A glutamate on a β-strand of peroxiredoxin OsmC, from the Terrabacteria group, is the focus of this site, where both chains of an antibody Fv meet it. All structures and binding effects described here are computed, and only experiments could confirm them.

Target sequence: MKNISTASAHWEDTLENGFGTISAESSQIFTETPYNFKARSESQAHITTPEELLGAAHAACFSMAFSMVLGQKGLVATSIDTTADVTFEATADAPAITKIKLTNRSVVPGLSEADFQEIAKVVKESCPVSKALSGVDIELEATLG

Starting design: VH: QVQLVQSGAEVKKPGASVKVSCKASGYTFTSYLIHWVRQAPGQGLEWIGKIETSDGKTHFNQKFEDRATLTVDRSTSTVYMELSSLRSEDTAVYYCAKRTDHGLYYWGQGTTVTVSS VL: DIQMTQSPSSLSASVGDRVTITCRTSGNVGYQLAWYQQKPGKAPKLLIYNAEFLADAVPSRFSGSGSGTDYTLTISSLQPEDFATYYCQHLLRYPYTFGGGTKVEIK

This is the structural model for those sequences.
């Protein structure tokens, strides 16, 4: 099965003085959402960044993949909550995304701590976004209950 | 400084079309997000649609989708709004506005369109 | 479409008064909300963007607040030049609807 999801960006002016907007073209759930370079180097309220969007995608993908693997074992989580901390920093060559830390807390009736940790590690590796980011250091800290 | 200068007032009969221009000046026109908003006499503001001037991509309020057309002439830094099949309730002041990360920050002076028999 | 309900539709106030205008949205707009001031015969002027930030050259007596579906414009000490009509607008997704307006009149 093949499915294409489309997003777009518009940018005006120079990097330092300009701004951009992002749009979810397929769903239209947001359009012309602003972002800029200042937010990328220091946090600004109500302005997103490429790193935040990537983090949201990664956290969402991890949570769905976790639900899938639990389902293969006949289990259903009460909740799966995942945060992605995406590190954007200078490197010797150019600024890069160097690390993503996934922090997960899940409530899964009937799952042992040992099995939970084993499943969480499998999900970290098998999640499609994790596979797409093979050049990024991905850490996982998962907590049951 | 961005300035948006609109064409002059228009008087039209029902069933006609009107084409309002919005010219950007004060710098080189490259790629803008231009929105169109109208205001009937004594009424509030109503969003019509927008155009991206780089490639002419548009989006409209569904209310106007069948009658409104937005176009751009990049060589003159001018955006056009055309509204067809005019009715008396289309009598309004029509504004163009440029989107920035601050919202609709730069506004044209407005163009009064009057539709009467 | 996200509907925008402003209240009150009009109010009378004296110079120096604190004025509060509200905008309720039919869905969460995630801080993508702007406030505009409009005087008769003039184009709207942007006052507040992203719910709470002042646009350039806007006096500090104006402030915006709120989240989710409930947003407020406050004028801390009304000045003679502030008698105008005020509009909210969401910028979350198309169509970018406006509130019905609040006319602030001199008492």

Residues are numbered sequentially along each chain, not by an antibody scheme. The glutamate, target Glu32, starts out in salt bridges with heavy-chain Lys50 and Arg99. Each candidate is made from the best design so far, called the parent, and compared with it.

## Candidate 1: Replacing tyrosines

Heavy-chain Tyr32→Ser with light-chain Tyr31→Phe and Tyr94→Phe gives a better predicted binder, which becomes the parent. In CDR-L3, Phe94 keeps the backbone hydrogen bond and packing with target Thr31 and now also lies against target Glu32. In CDR-L1, Phe31 rests on target His46 as the tyrosine did, so neither hydroxyl appears necessary.

Heavy-chain position 32, in CDR-H1, only grazes target His10 and Glu12 with either side chain. Light-chain Tyr96 loses a hydrogen bond to target Thr31 and its packing against Glu32. The gain cannot be assigned to any single change.

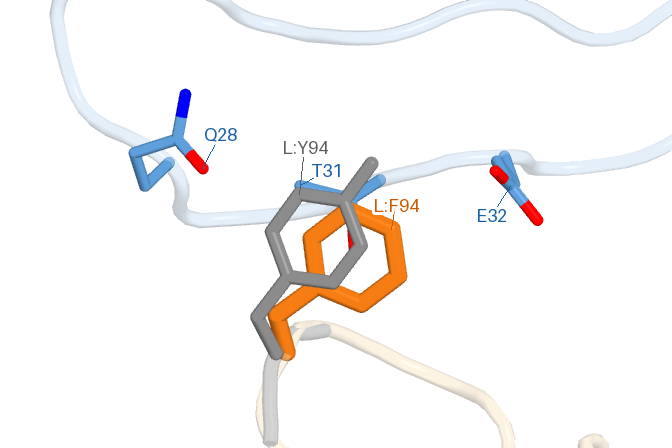
Light-chain Tyr94→Phe is shown with the old side chain in gray, the new one in orange, and target Gln28, Thr31 and Glu32 in blue. In every panel, a dashed line is a polar contact in that particular model; the description keeps to bonds found in a majority of the models.

## Candidate 2: Charge in CDR-H3 and CDR-L3

Combining heavy-chain Asp101→Thr with light-chain Leu92→Arg is predicted to be strongly deleterious. Thr101 still sits against target Phe19, and Arg92 retains the main-chain hydrogen bond with target Thr31. Heavy-chain Arg99 even gains contact with that phenylalanine, and light-chain Tyr96 recovers its bond to target Thr31, so the contacts do not explain the loss. Removing an acid and adding a base may be unfavorable in loops that already carry several positive charges.

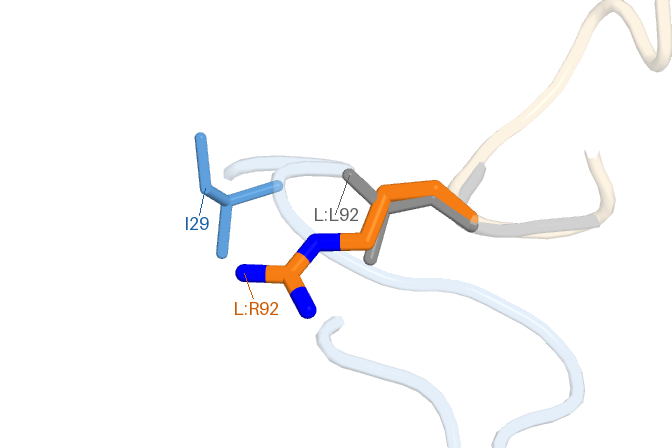
Light-chain Leu92→Arg is shown beside target Ile29.

## Candidate 3: Arginines in CDR-L2

Light-chain Glu52→Arg and Phe53→Arg make a much poorer predicted binder. In the parent, both residues lie against target His46, and Glu52 also hydrogen-bonds to it. Arg52 makes no lasting contact, while Arg53 merely brushes target Ala45. An acid and an aromatic ring probably suit the histidine better than adjacent flexible, positive side chains do.

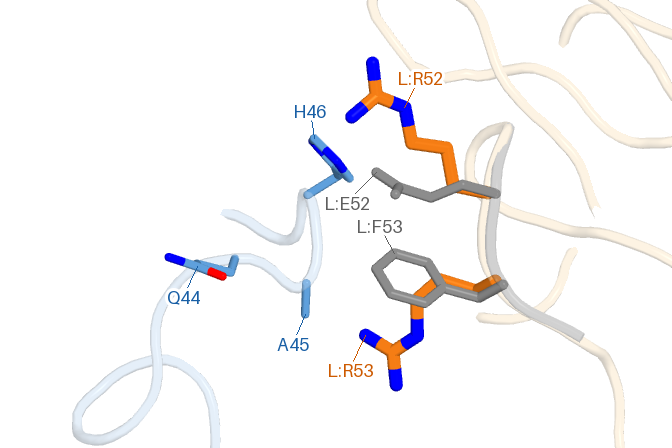
Light-chain Glu52→Arg and Phe53→Arg appear with target Gln44, Ala45 and His46.

## Candidate 4: Smaller polar side chains

Heavy-chain His35→Asn together with light-chain Arg93→Lys is predicted to be beneficial, and both changes carry forward. Lys93 covers target Ile29 and Phe30 as the arginine did, plausibly through the hydrocarbon stretch they share. Asn35, in CDR-H1, gives up the histidine's hydrogen bond to target Glu32, and heavy-chain Leu33 stops packing against that glutamate.

In exchange, light-chain Tyr96 packs against target Glu32 and gains hydrogen bonds to it and to Thr31. The smaller asparagine may let the glutamate settle against the tyrosine.

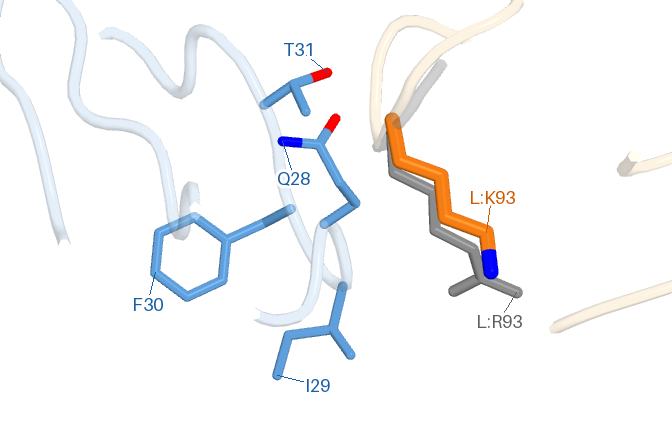
Light-chain Arg93→Lys is drawn alongside target Gln28, Ile29, Phe30 and Thr31.

## Candidate 5: Larger side chains in CDR-H3 and CDR-L3

With heavy-chain Thr100→Leu and light-chain Leu92→Tyr, the Fv is a far poorer predicted binder. The parent's Thr100 only skims target Phe19, and Leu92 bonds to target Thr31 through its backbone. No reliable bound arrangement emerges, so new contacts cannot be described. The extra bulk could disturb either loop.

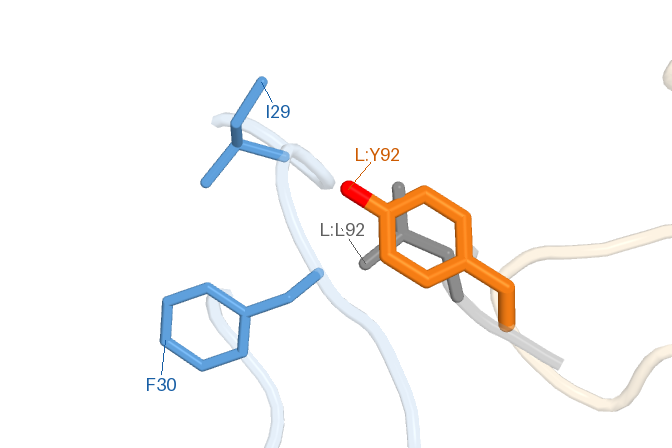
Light-chain Leu92→Tyr is shown near target Ile29 and Phe30.

## Candidate 6: Polar residues in CDR-H1 and CDR-L1

The pairing of heavy-chain Ser32→Asn and light-chain Phe31→Ser is predicted to be deleterious. Asn32 remains at the fringe of target His10 and Glu12, Ser31 still touches target His46, and heavy-chain Leu33 regains contact with target Glu32. No lost contact accounts for the result, although serine offers the histidine much less surface than a phenyl ring does.

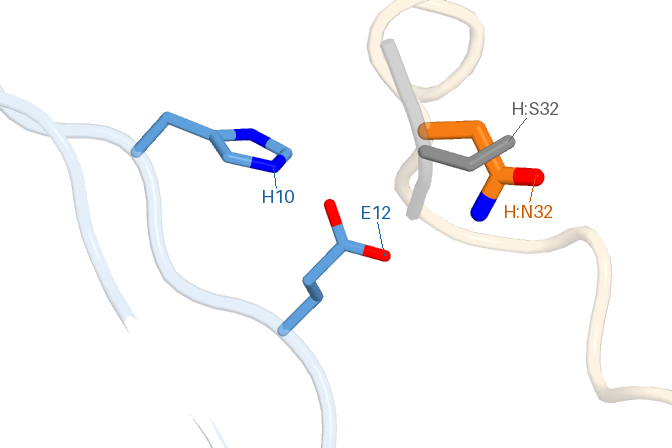
Heavy-chain Ser32→Asn appears with target His10 and Glu12.

## Candidate 7: Exchanging polar and nonpolar groups

Heavy-chain Thr100→Val plus light-chain Phe94→Asn yields a much poorer predicted binder. The complex is too uncertain for its contacts to be read. Valine keeps threonine's shape near target Phe19 but lacks the hydroxyl, while asparagine removes the ring that lies across target Thr31 and Glu32. Losing that ring is a plausible cause, though the changes are not tested separately.

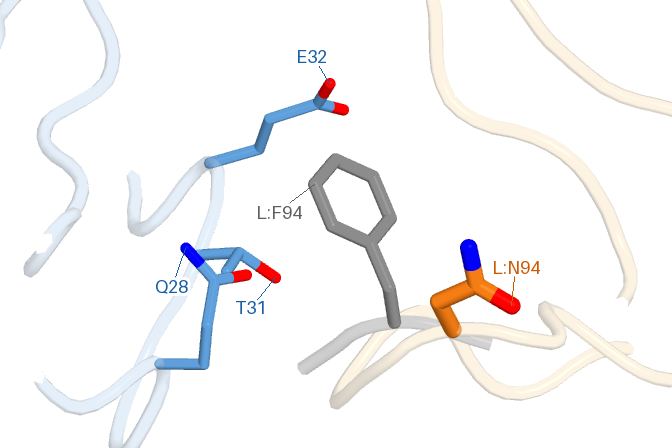
Light-chain Phe94→Asn is drawn with target Gln28, Thr31 and Glu32.

## Candidate 8: More hydrophobic side chains

Heavy-chain Ser32→Ile and Lys98→Tyr, joined by light-chain Gln32→Leu, are predicted to be highly deleterious. In the parent, Lys98 of CDR-H3 forms a salt bridge with target Glu12, which tyrosine cannot reproduce. The other positions are peripheral, with the serine near target His10 and Glu12 and the glutamine near target Thr33, Pro34 and His46. The lost charge pair may matter, but the candidate cannot be placed on the target with confidence.

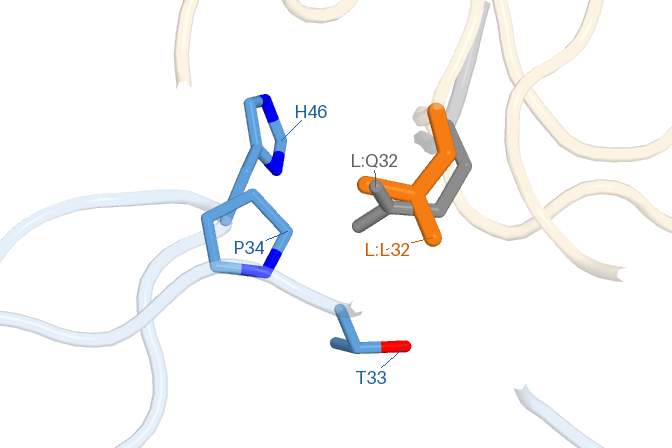
Light-chain Gln32→Leu is shown with target Thr33, Pro34 and His46.

## Candidate 9: Revisiting heavy-chain position 35

Heavy-chain Asn35→His with light-chain Gly30→Tyr is a poorer predicted binder than the parent. His35 restores its hydrogen bond to target Glu32, and heavy-chain Leu33 packs there again. Light-chain Tyr96, however, loses the packing and hydrogen bonds it gained in candidate 4.

This reversal suggests that His35 and Tyr96 compete for the glutamate. Position 30 in CDR-L1 has no stable target contact in either form, but replacing its glycine could also strain the loop.

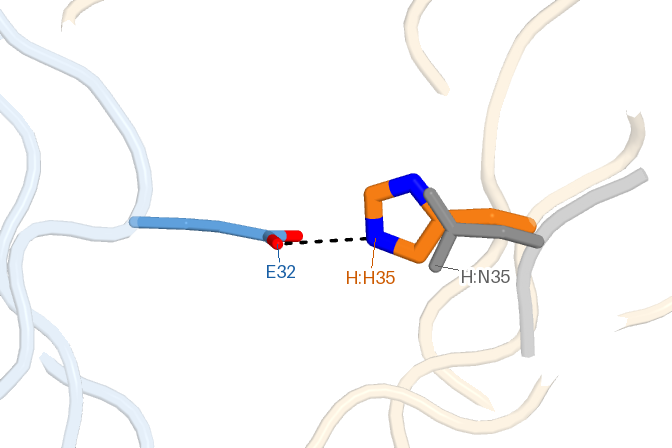
Heavy-chain Asn35→His appears next to target Glu32.

## Candidate 10: Across the heavy-chain loops

Together, heavy-chain Leu33→Thr, Glu52→Lys and Asp101→Tyr are predicted to be strongly deleterious. The parent's Leu33 and Glu52 both lie against target His10, with the CDR-H2 glutamate also hydrogen-bonding to it, and Asp101 meets target Phe19. The candidate has no dependable bound structure. Disrupted contacts at the histidine, crowding at the phenylalanine and added positive charge are all possible causes.

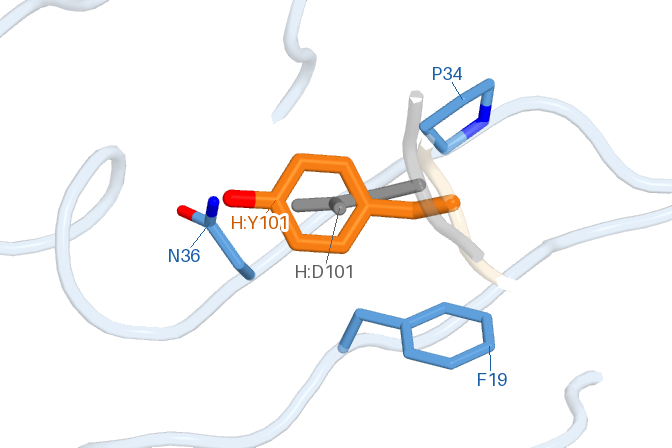
Heavy-chain Asp101→Tyr is drawn with target Phe19, Pro34 and Asn36.

## Candidate 11: Longer polar side chains

Heavy-chain Ser31→Asn and Asp101→Glu produce a better predicted binder and the new parent. Glu101 stays against target Phe19 and adds a hydrogen bond to target Asn36, probably because its extra methylene carries the same charge farther. In CDR-H1, Asn31 trades the serine's hydrogen bond to the backbone of target Trp11 for packing against target Glu12. Either change, or both, could supply the gain.

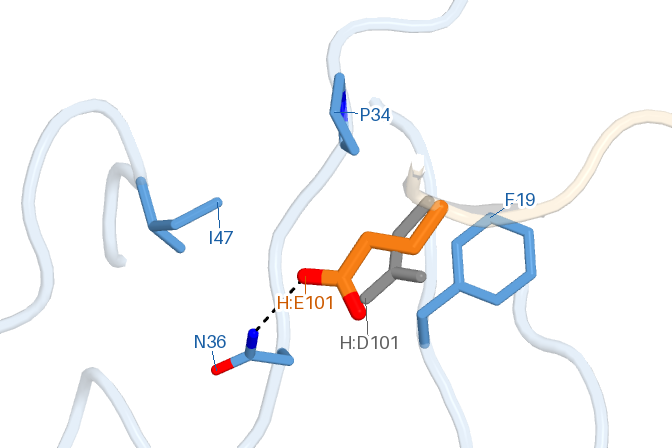
Heavy-chain Asp101→Glu is shown among target Phe19, Pro34, Asn36 and Ile47.

## Candidate 12: Polar groups in CDR-L1 and CDR-L3

Introducing light-chain Phe31→Asn and Leu92→His is predicted to be deleterious. Asn31 still contacts target His46. His92 keeps the main-chain bond with target Thr31 and adds a hydrogen bond to the backbone of target Ile29. That bond may not repay the cost of burying polar groups or, as in candidate 6, of losing the ring at light-chain position 31.

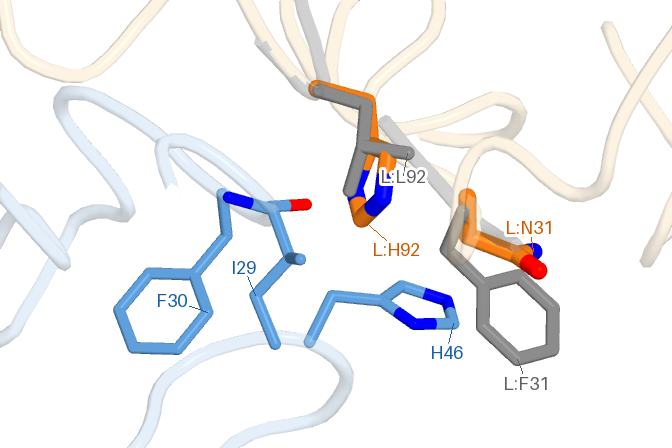
Light-chain Leu92→His and Phe31→Asn appear with target Ile29, Phe30 and His46.

## Candidate 13: Histidines beside the central glutamate

Heavy-chain Leu33→His and light-chain Tyr96→His leave a far poorer predicted binder. His33 maintains contact with target His10 and adds packing and a hydrogen bond to target Glu32. His96 still bonds to target Thr31, but it loses the tyrosine's hold on that residue's backbone and on Glu32. Heavy-chain Lys50 also loses its packing against the glutamate. The shorter ring at position 96 seems unable to span both target residues, and the new His33 contacts apparently do not compensate.

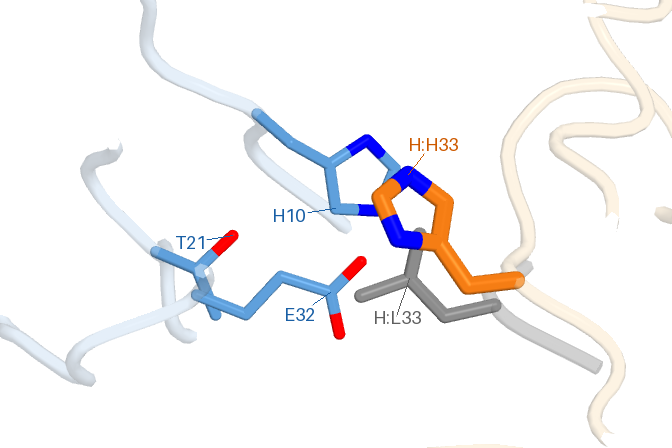
Heavy-chain Leu33→His is drawn with target His10, Thr21 and Glu32.

## Candidate 14: Arginine changes and a proline

Heavy-chain Arg99→His and Thr100→Pro, along with light-chain Leu92→Arg, are predicted to be severely deleterious. The parent's Arg99 grips target Glu32 by both side chain and backbone, which a shorter, mostly neutral histidine is unlikely to match. Proline may reshape CDR-H3, and Arg92 puts a charge where the light-chain backbone meets target Thr31. With no trustworthy model of the complex, these explanations remain inferences.

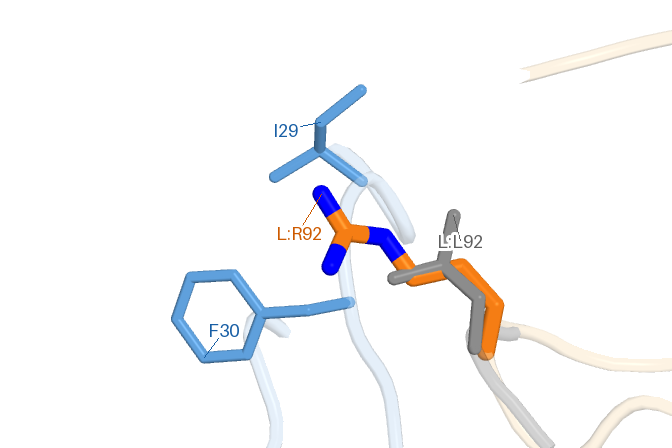
Light-chain Leu92→Arg is shown near target Ile29 and Phe30.

## The resulting design

Candidate 11 is the best overall and a far better predicted binder than the starting Fv, with moderate confidence in its modelled interface. It carries heavy-chain Ser31→Asn, Tyr32→Ser, His35→Asn and Asp101→Glu, and light-chain Tyr31→Phe, Arg93→Lys and Tyr94→Phe.

Final sequence: VH: QVQLVQSGAEVKKPGASVKVSCKASGYTFTNSLINWVRQAPGQGLEWIGKIETSDGKTHFNQKFEDRATLTVDRSTSTVYMELSSLRSEDTAVYYCAKRTEHGLYYWGQGTTVTVSS VL: DIQMTQSPSSLSASVGDRVTITCRTSGNVGFQLAWYQQKPGKAPKLLIYNAEFLADAVPSRFSGSGSGTDYTLTISSLQPEDFATYYCQHLLKFPYTFGGGTKVEIK

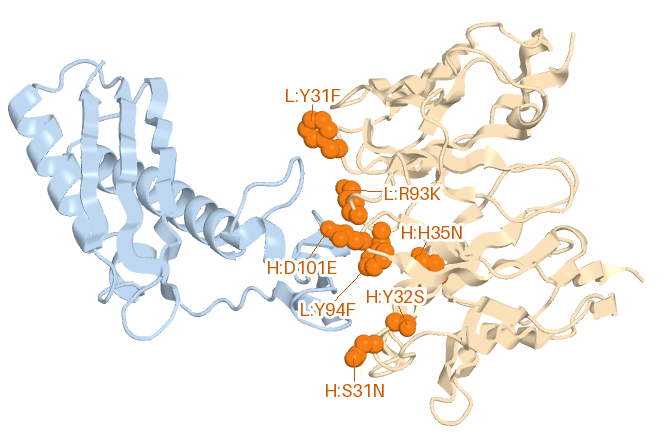
The whole complex shows the target in pale blue, the binder in pale orange, and side chains that differ from the start as orange spheres.

## What the target wants

The predictions favor surrounding target Glu32 with positive heavy-chain Lys50 and Arg99 and aromatic light-chain Phe94 and Tyr96. A small asparagine at heavy-chain position 35 appears to let that tyrosine engage. Next door, target Thr31 bonds to the backbone of light-chain Leu92 and Phe94, while the long side chain of light-chain Lys93 covers target Ile29 and Phe30.

Target His46 is best served by the rings of light-chain Phe31 and Phe53 and the acid of light-chain Glu52. Heavy-chain Lys98 and Lys57 pair with target Glu12 and Glu25, respectively, and heavy-chain Leu33 gives target His10 a nonpolar surface. A glutamate at heavy-chain position 101 reaches both target Phe19 and Asn36.

Because the changes come in groups, the cautions apply to combinations. The predictions disfavor those that put arginines in CDR-L2, replace the light-chain interface rings with smaller polar groups, remove charged residues from CDR-H3, or replace heavy-chain Thr100 or light-chain Leu92. An added hydrogen bond does not by itself ensure a better predicted binder.